# Nanobody replacements against a SmpA/OmlA lipoprotein

The target is a lipoprotein SmpA/OmlA domain-containing protein from Bacillales.

Target sequence: MKAWVKLLFTLVLVFSLTACDKAFDGEKWSENPEERGSMMGSLQKKHELKGMTEDEIVELLGEPSSKQEEEEERQFVYYLGRASLGVDDSLLRLYFSEDGIVESYRITND

Starting nanobody, numbered sequentially along the chain: DVQLQESGGGLVQAGGSLRLSCAASGSVSSFKAMGWWRQAPGKEREFVARIDRSGKTILADSVKGRFTISIDSAENTLALQMNRLKPEDTAVYYCFAWGPATYWGQGTQVTVSS

Co-folded model of the target and the binder:
Amino acid sequence: MKAWVKLLFTLVLVFSLTACDKAFDGEKWSENPEERGSMMGSLQKKHELKGMTEDEIVELLGEPSSKQEEEEERQFVYYLGRASLGVDDSLLRLYFSEDGIVESYRITND
Amino acid sequence: DVQLQESGGGLVQAGGSLRLSCAASGSVSSFKAMGWWRQAPGKEREFVARIDRSGKTILADSVKGRFTISIDSAENTLALQMNRLKPEDTAVYYCFAWGPATYWGQGTQVTVSS
Repeated sequence: MKAWVKLLFTLVLVFSLTACDKAFDGEKWSENPEERGSMMGSLQKKHELKGMTEDEIVELLGEPSSKQEEEEERQFVYYLGRASLGVDDSLLRLYFSEDGIVESYRITND
Repeated sequence: DVQLQESGGGLVQAGGSLRLSCAASGSVSSFKAMGWWRQAPGKEREFVARIDRSGKTILADSVKGRFTISIDSAENTLALQMNRLKPEDTAVYYCFAWGPATYWGQGTQVTVSS
């Protein structure tokens, strides 16, 4: 295989990997829930979610897909799209402190 | 473009006080909140305090009653008054601003000797 063909093959693989990390856009986030997972890298680079209030999270991400409002565990859950070969959902879980700021967050597959 | 510049860090004895400042420049009229985070050696960055445009403040439990956050609107300057400092407060303190994106300063070192 000629060297320039190997170079083109390598460039295709690099582009494929970078195509999985789309720029975060609040409008696309709201309108295209199935594509939210692809925006998570950009979202995390642009925003420090830890320390944001519930209202700021709603302003940034819209109303959550579900809320857990038990006094010992407050969380917002955002649907991110299908996690794998169409079997599980990918979810963004934001956990709030007693003072009402995001204390931690994680991406889970349910 | 937004720039944040911290100042007021230094070396202080336990029980002492310091006042940090963060001067904001550029497109600052869009900020919805400003605040402080800190990072001790070998630890993750942790939240310290924030203040929004309405003047509502949130402080981390570890600094409540000792630290006060304020904004001087005439100077576009965020301040953190740190009283009764402890060695555990030793860290690099970063100014941040939010809205619509997050902006960070370069940090100022605070060292509290026992």

All structures and binding outcomes here are computed rather than measured.

## Design 1: Lys32Arg

Does predicted binding get worse or better with Lys32Arg?

Most likely neither. Lys32, in the binder's CDR1, forms a salt bridge with the target's Glu59, and arginine does the same. Either positive side chain appears to suit this acidic partner. The starting design remains the baseline.

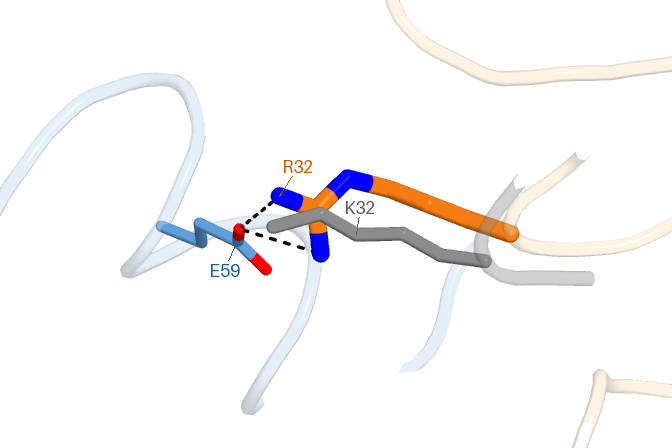
Lys32Arg beside the target's Glu59, with the old side chain gray, the new one orange and target residues blue. These views use one predicted model apiece and draw its polar contacts as dashes; the text follows the consensus of the predictions, so the two can differ.

## Design 2: Ile58Asn

Is the Ile58Asn variant expected to retain, exceed or fall short of the baseline's binding?

It is expected to fall short. Ile58 in CDR2 rests against the target's Ile101, a hydrophobic pairing. With asparagine, the binder cannot be placed reliably on the target, perhaps because a polar amide makes a poor partner for isoleucine. Ile58 stays.

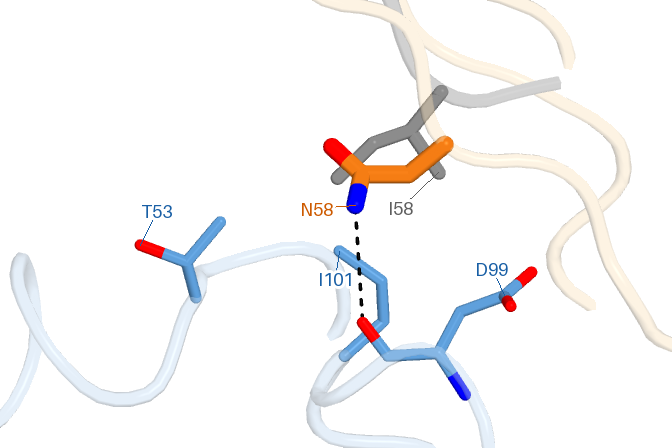
Ile58Asn with the target's Thr53, Asp99 and Ile101.

## Design 3: Phe31Leu

Is the binder predicted to bind better with Phe31Leu?

Yes, better. Neither side chain at this CDR1 position keeps a steady contact with the target, and the differences appear in CDR3. The binder's Ala101 now meets the target's Lys46 and its Thr102 meets His47, while its Trp98 loses contact with Glu56. The smaller leucine may let CDR3 settle differently, though the contacts do not establish how. This design becomes the baseline.

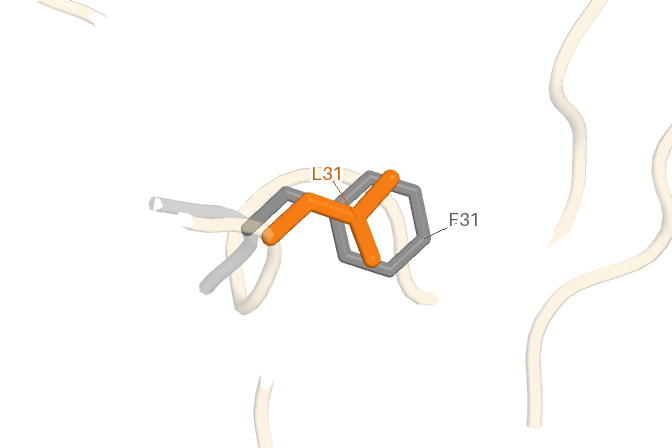
Phe31Leu, with no target residue near enough to draw.

## Design 4: Gly99Leu

In which direction is Gly99Leu predicted to shift affinity?

Downward; affinity likely drops. Gly99 in CDR3 only grazes the target's His47, and leucine finds no lasting partner. Nearby, the binder's Ala101 loses contact with the target's Lys46, and its Thr102 no longer lies against Glu48. Glycine permits backbone shapes that other residues resist, and this loop may need one. Gly99 stays.

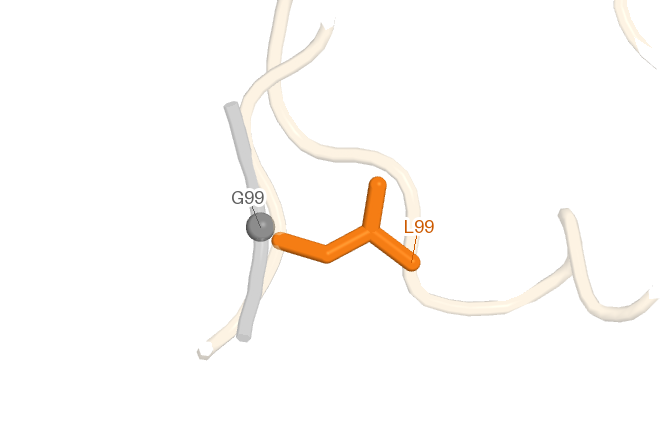
Gly99Leu, with no target residue close enough to show.

## Design 5: Arg50Gln

Is the Arg50Gln variant expected to keep, gain or lose binding?

It is likely to lose a great deal. Arg50 in CDR2 forms a salt bridge with the target's Glu56 and a hydrogen bond to the backbone of Gly51. Glutamine can donate hydrogen bonds but is shorter and uncharged, and the variant has no dependable binding pose. The lost charge is a plausible cause. The baseline is unchanged.

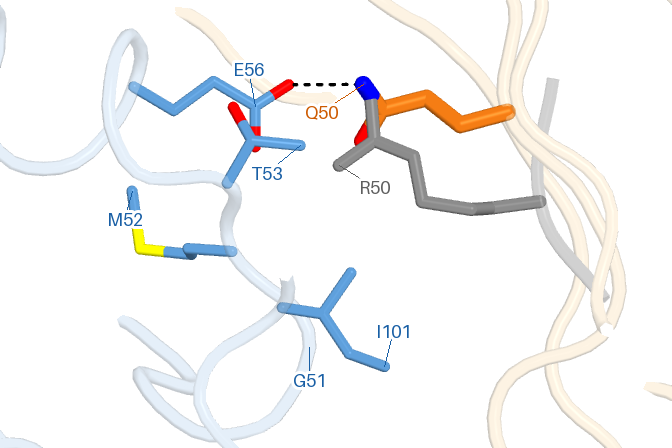
Arg50Gln with the target's Gly51, Met52, Thr53, Glu56 and Ile101.

## Design 6: Thr102Phe

Does the Thr102Phe variant lose predicted affinity?

Yes, and heavily. Thr102 in CDR3 makes a backbone-to-backbone hydrogen bond with the target's Lys46, lies against His47 and Glu48, and hydrogen-bonds to the backbone of Glu48. Phenylalanine brings a large ring and no hydroxyl to this close, polar fit, and no trustworthy complex emerges. Either bulk or the missing hydroxyl could be responsible. Thr102 stays.

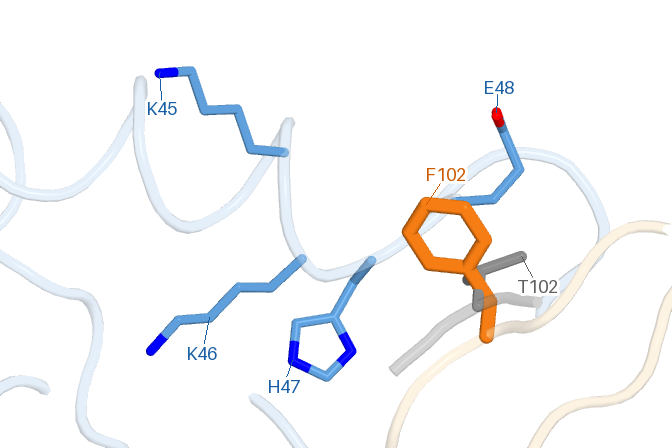
Thr102Phe with the target's Lys45, Lys46, His47 and Glu48.

## Design 7: Arg50Tyr

Does predicted binding get worse or better with Arg50Tyr?

Much worse, most likely. Tyrosine offers a hydroxyl, but its rigid, neutral ring cannot reproduce arginine's salt bridge with the target's Glu56, and the binder's position becomes uncertain. As with glutamine, the ability to hydrogen-bond seems insufficient without a positive charge. The replacement is dropped.

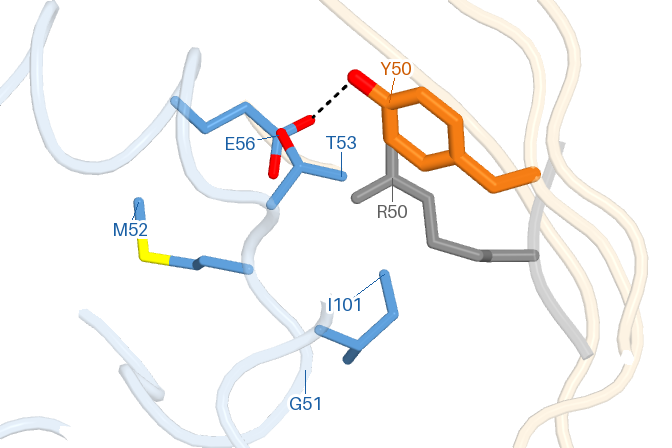
Arg50Tyr with the target's Gly51, Met52, Thr53, Glu56 and Ile101.

## Design 8: Ile58Gly

Is the Ile58Gly variant expected to retain, exceed or fall short of the baseline's binding?

It is expected to fall far short. In the current baseline, Ile58 touches the target's Asp99 as well as Ile101, whereas glycine holds on to neither. The binder's Trp98 gains a hydrogen bond to the target's His47 and contact with Glu56, but these apparently do not compensate. Together with the asparagine result, this suggests that position 58 needs hydrophobic bulk. Ile58 stays.

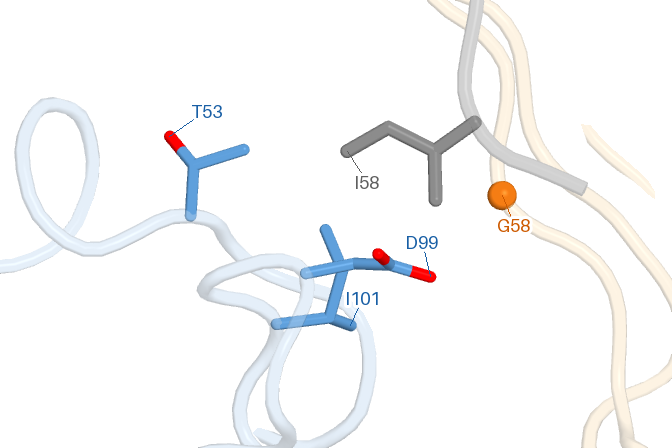
Ile58Gly with the target's Thr53, Asp99 and Ile101.

## Design 9: Leu59Tyr

Is the binder predicted to bind better with Leu59Tyr?

No, about the same. Leu59 in CDR2 only brushes the target's Asp99, and tyrosine does no more. The position seems to lie at the rim of the interface, where a ring fits but adds little. The baseline keeps leucine.

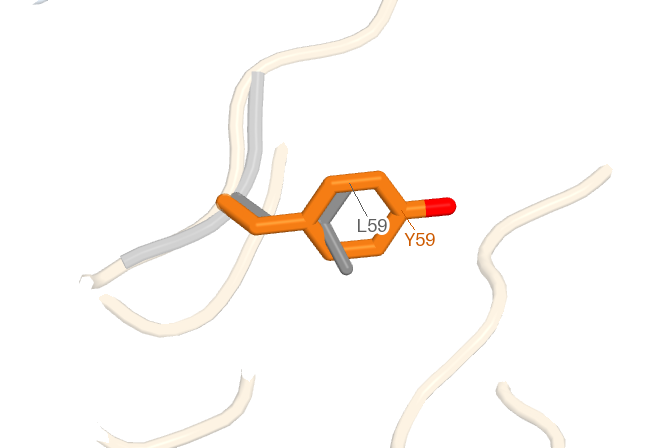
Leu59Tyr, with no target residue within drawing range.

## Design 10: Ala101Tyr

In which direction is Ala101Tyr predicted to shift affinity?

Steeply downward. The binder's Ala101 sits against the target's Lys46, between Pro100 and Thr102, CDR3 residues that both hydrogen-bond to the target. With tyrosine, the modelling finds no convincing placement for the binder. The large ring may crowd a stretch of loop that has to lie close. Ala101 stays.

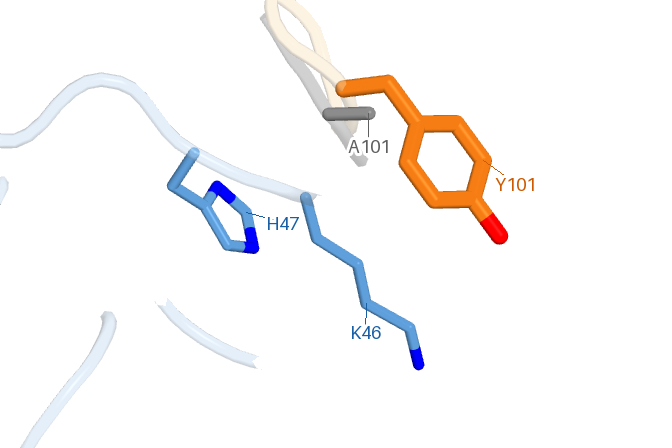
Ala101Tyr with the target's Lys46 and His47.

## Design 11: Thr102Leu

Is the Thr102Leu variant expected to keep, gain or lose binding?

It is likely to lose much of its binding. Leucine is smaller than phenylalanine, yet it too leaves the complex poorly defined. Its side chain cannot take over threonine's hydrogen bond to the backbone of the target's Glu48, so the trouble probably goes beyond an oversized ring. The baseline keeps threonine.

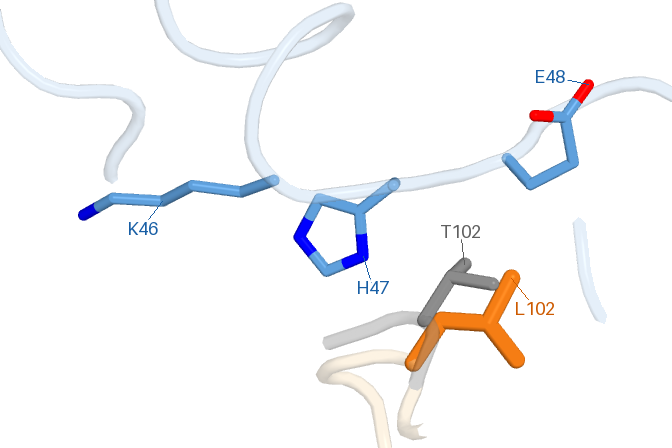
Thr102Leu with the target's Lys46, His47 and Glu48.

## Design 12: Arg50Phe

Does the Arg50Phe variant lose predicted affinity?

Yes, by a wide margin. Phenylalanine has neither a charge for the target's Glu56 nor a side-chain donor for the backbone of Gly51, and no reliable pose results. A hydrophobic ring appears to be a poor match for these polar partners. The baseline is unchanged.

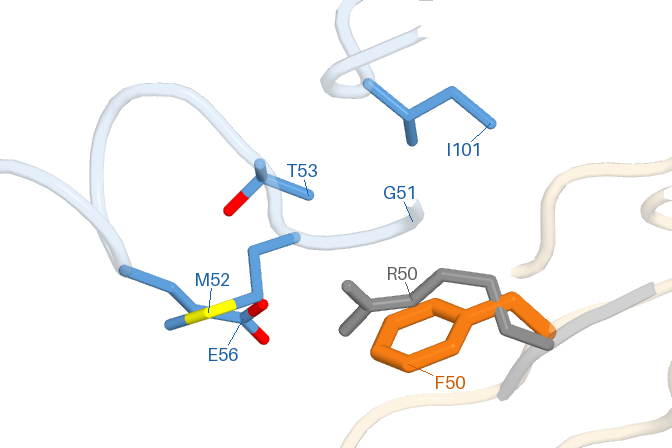
Arg50Phe laid onto the baseline's pose, with the target's Gly51, Met52, Thr53, Glu56 and Ile101.

## Design 13: Ala101Ser

Does predicted binding get worse or better with Ala101Ser?

Most likely neither. Serine rests against the target's Lys46 just as alanine does, and its hydroxyl picks up no new partner. Set beside the tyrosine result, this suggests that small size matters more here than polarity. The baseline keeps alanine.

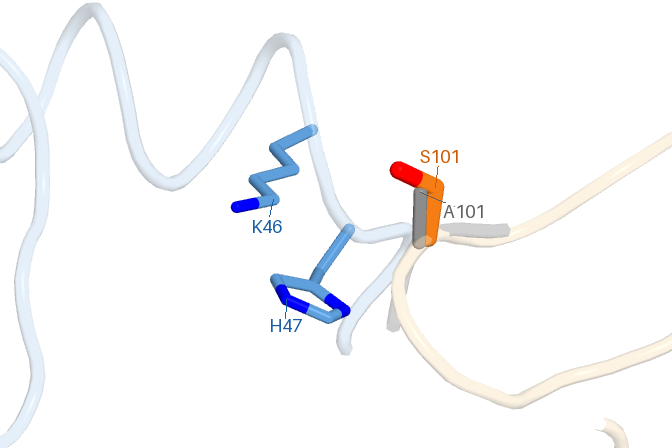
Ala101Ser with the target's Lys46 and His47.

## Design 14: Arg50Lys

Is the Arg50Lys variant expected to retain, exceed or fall short of the baseline's binding?

It is expected to exceed it. Lysine preserves the salt bridge with the target's Glu56 and the hydrogen bond to the backbone of Gly51. The binder's Trp98 now hydrogen-bonds to the target's His47 and presses against His47 and Glu56, while its Ile58 loses contact with Asp99.

Unlike glutamine, tyrosine and phenylalanine, lysine keeps the positive charge, and its slimmer tip may let Trp98 sit closer. This design, carrying Phe31Leu + Arg50Lys, becomes the baseline.

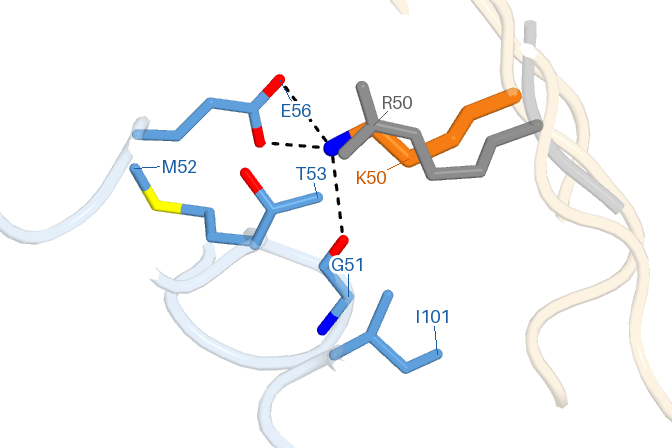
Arg50Lys with the target's Gly51, Met52, Thr53, Glu56 and Ile101.

## Design 15: Gly99Ser

Is the binder predicted to bind better with Gly99Ser?

No, far worse. Glycine's light touch on the target's His47 does little to explain this, yet with serine the binder has no well-supported position. Since small, polar serine and larger, hydrophobic leucine both fare poorly, CDR3 may depend on glycine's backbone freedom or on having no side chain here. Gly99 stays.

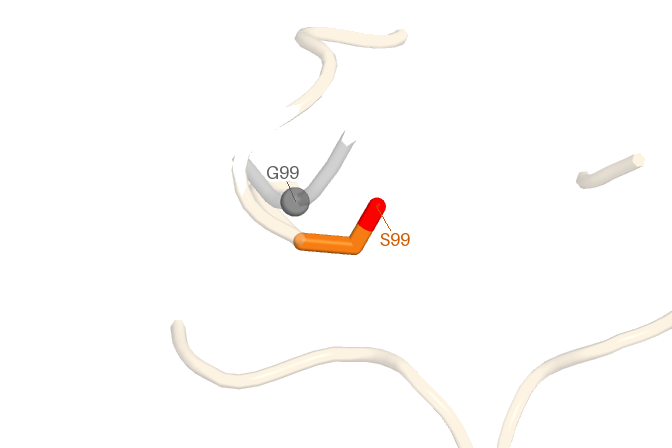
Gly99Ser, with no target residue near enough to appear.

## Design 16: Thr102Ile

In which direction is Thr102Ile predicted to shift affinity?

Sharply downward. Isoleucine branches next to the backbone as threonine does, but it has no hydroxyl for the backbone of the target's Glu48, and the binding arrangement is again uncertain. Branching alone seems inadequate. Every replacement tried here is both larger and nonpolar, so size and hydrogen bonding cannot be separated as causes. Thr102 stays.

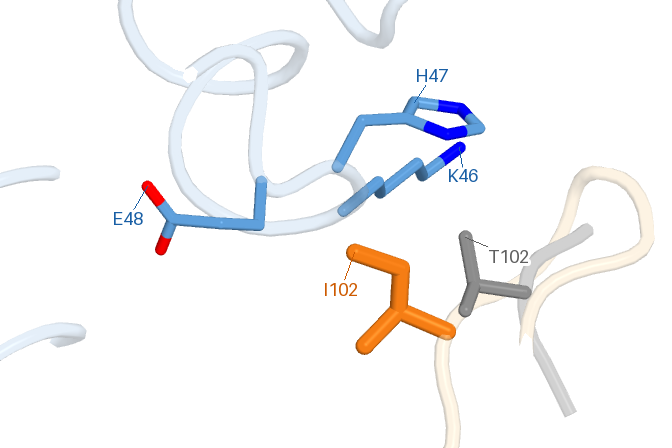
Thr102Ile with the target's Lys46, His47 and Glu48.

## The best design and what the target favors

The best design is Design 14, with Phe31Leu + Arg50Lys. It is predicted to bind far better than the start, and its modelled interface is moderately confident.

Final sequence: DVQLQESGGGLVQAGGSLRLSCAASGSVSSLKAMGWWRQAPGKEREFVAKIDRSGKTILADSVKGRFTISIDSAENTLALQMNRLKPEDTAVYYCFAWGPATYWGQGTQVTVSS

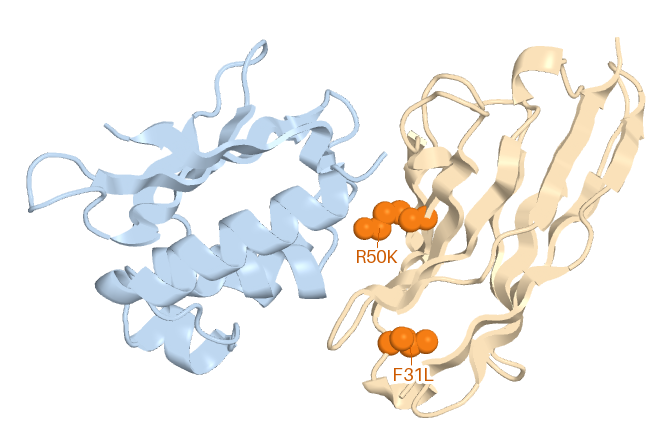
The whole final complex, with the target pale blue, the binder pale orange and the side chains that differ from the start as orange spheres.

The predictions favor positive side chains facing the target's acidic helix residues. Binder position 50 pairs with the target's Glu56, with lysine preferred to arginine, and either serves at position 32, opposite Glu59. A hydrophobic isoleucine at binder position 58 suits the target's Ile101.

Along the target's Lys46 to Glu48, the predictions favor a compact CDR3, with glycine at 99, alanine or serine at 101 and threonine at 102. Leucine is preferred to phenylalanine at binder position 31, apparently indirectly, while position 59 accepts leucine or tyrosine.

Other modelled contacts go untested. The binder's Trp98 meets the target's His47, Met52 and Glu56, and its Pro100 backbone bonds to His47. In the framework, Trp37, Phe47 and Trp104 touch the target's Lys50, Ile101 and Glu48, respectively. The binder's Lys64 forms a salt bridge with the target's Asp99, which also lies near the like-charged binder residue Asp61.

The predictions argue against neutral residues at binder position 50, asparagine or glycine at 58, adding a side chain at 99, a large ring at 101, and larger nonpolar residues in place of Thr102.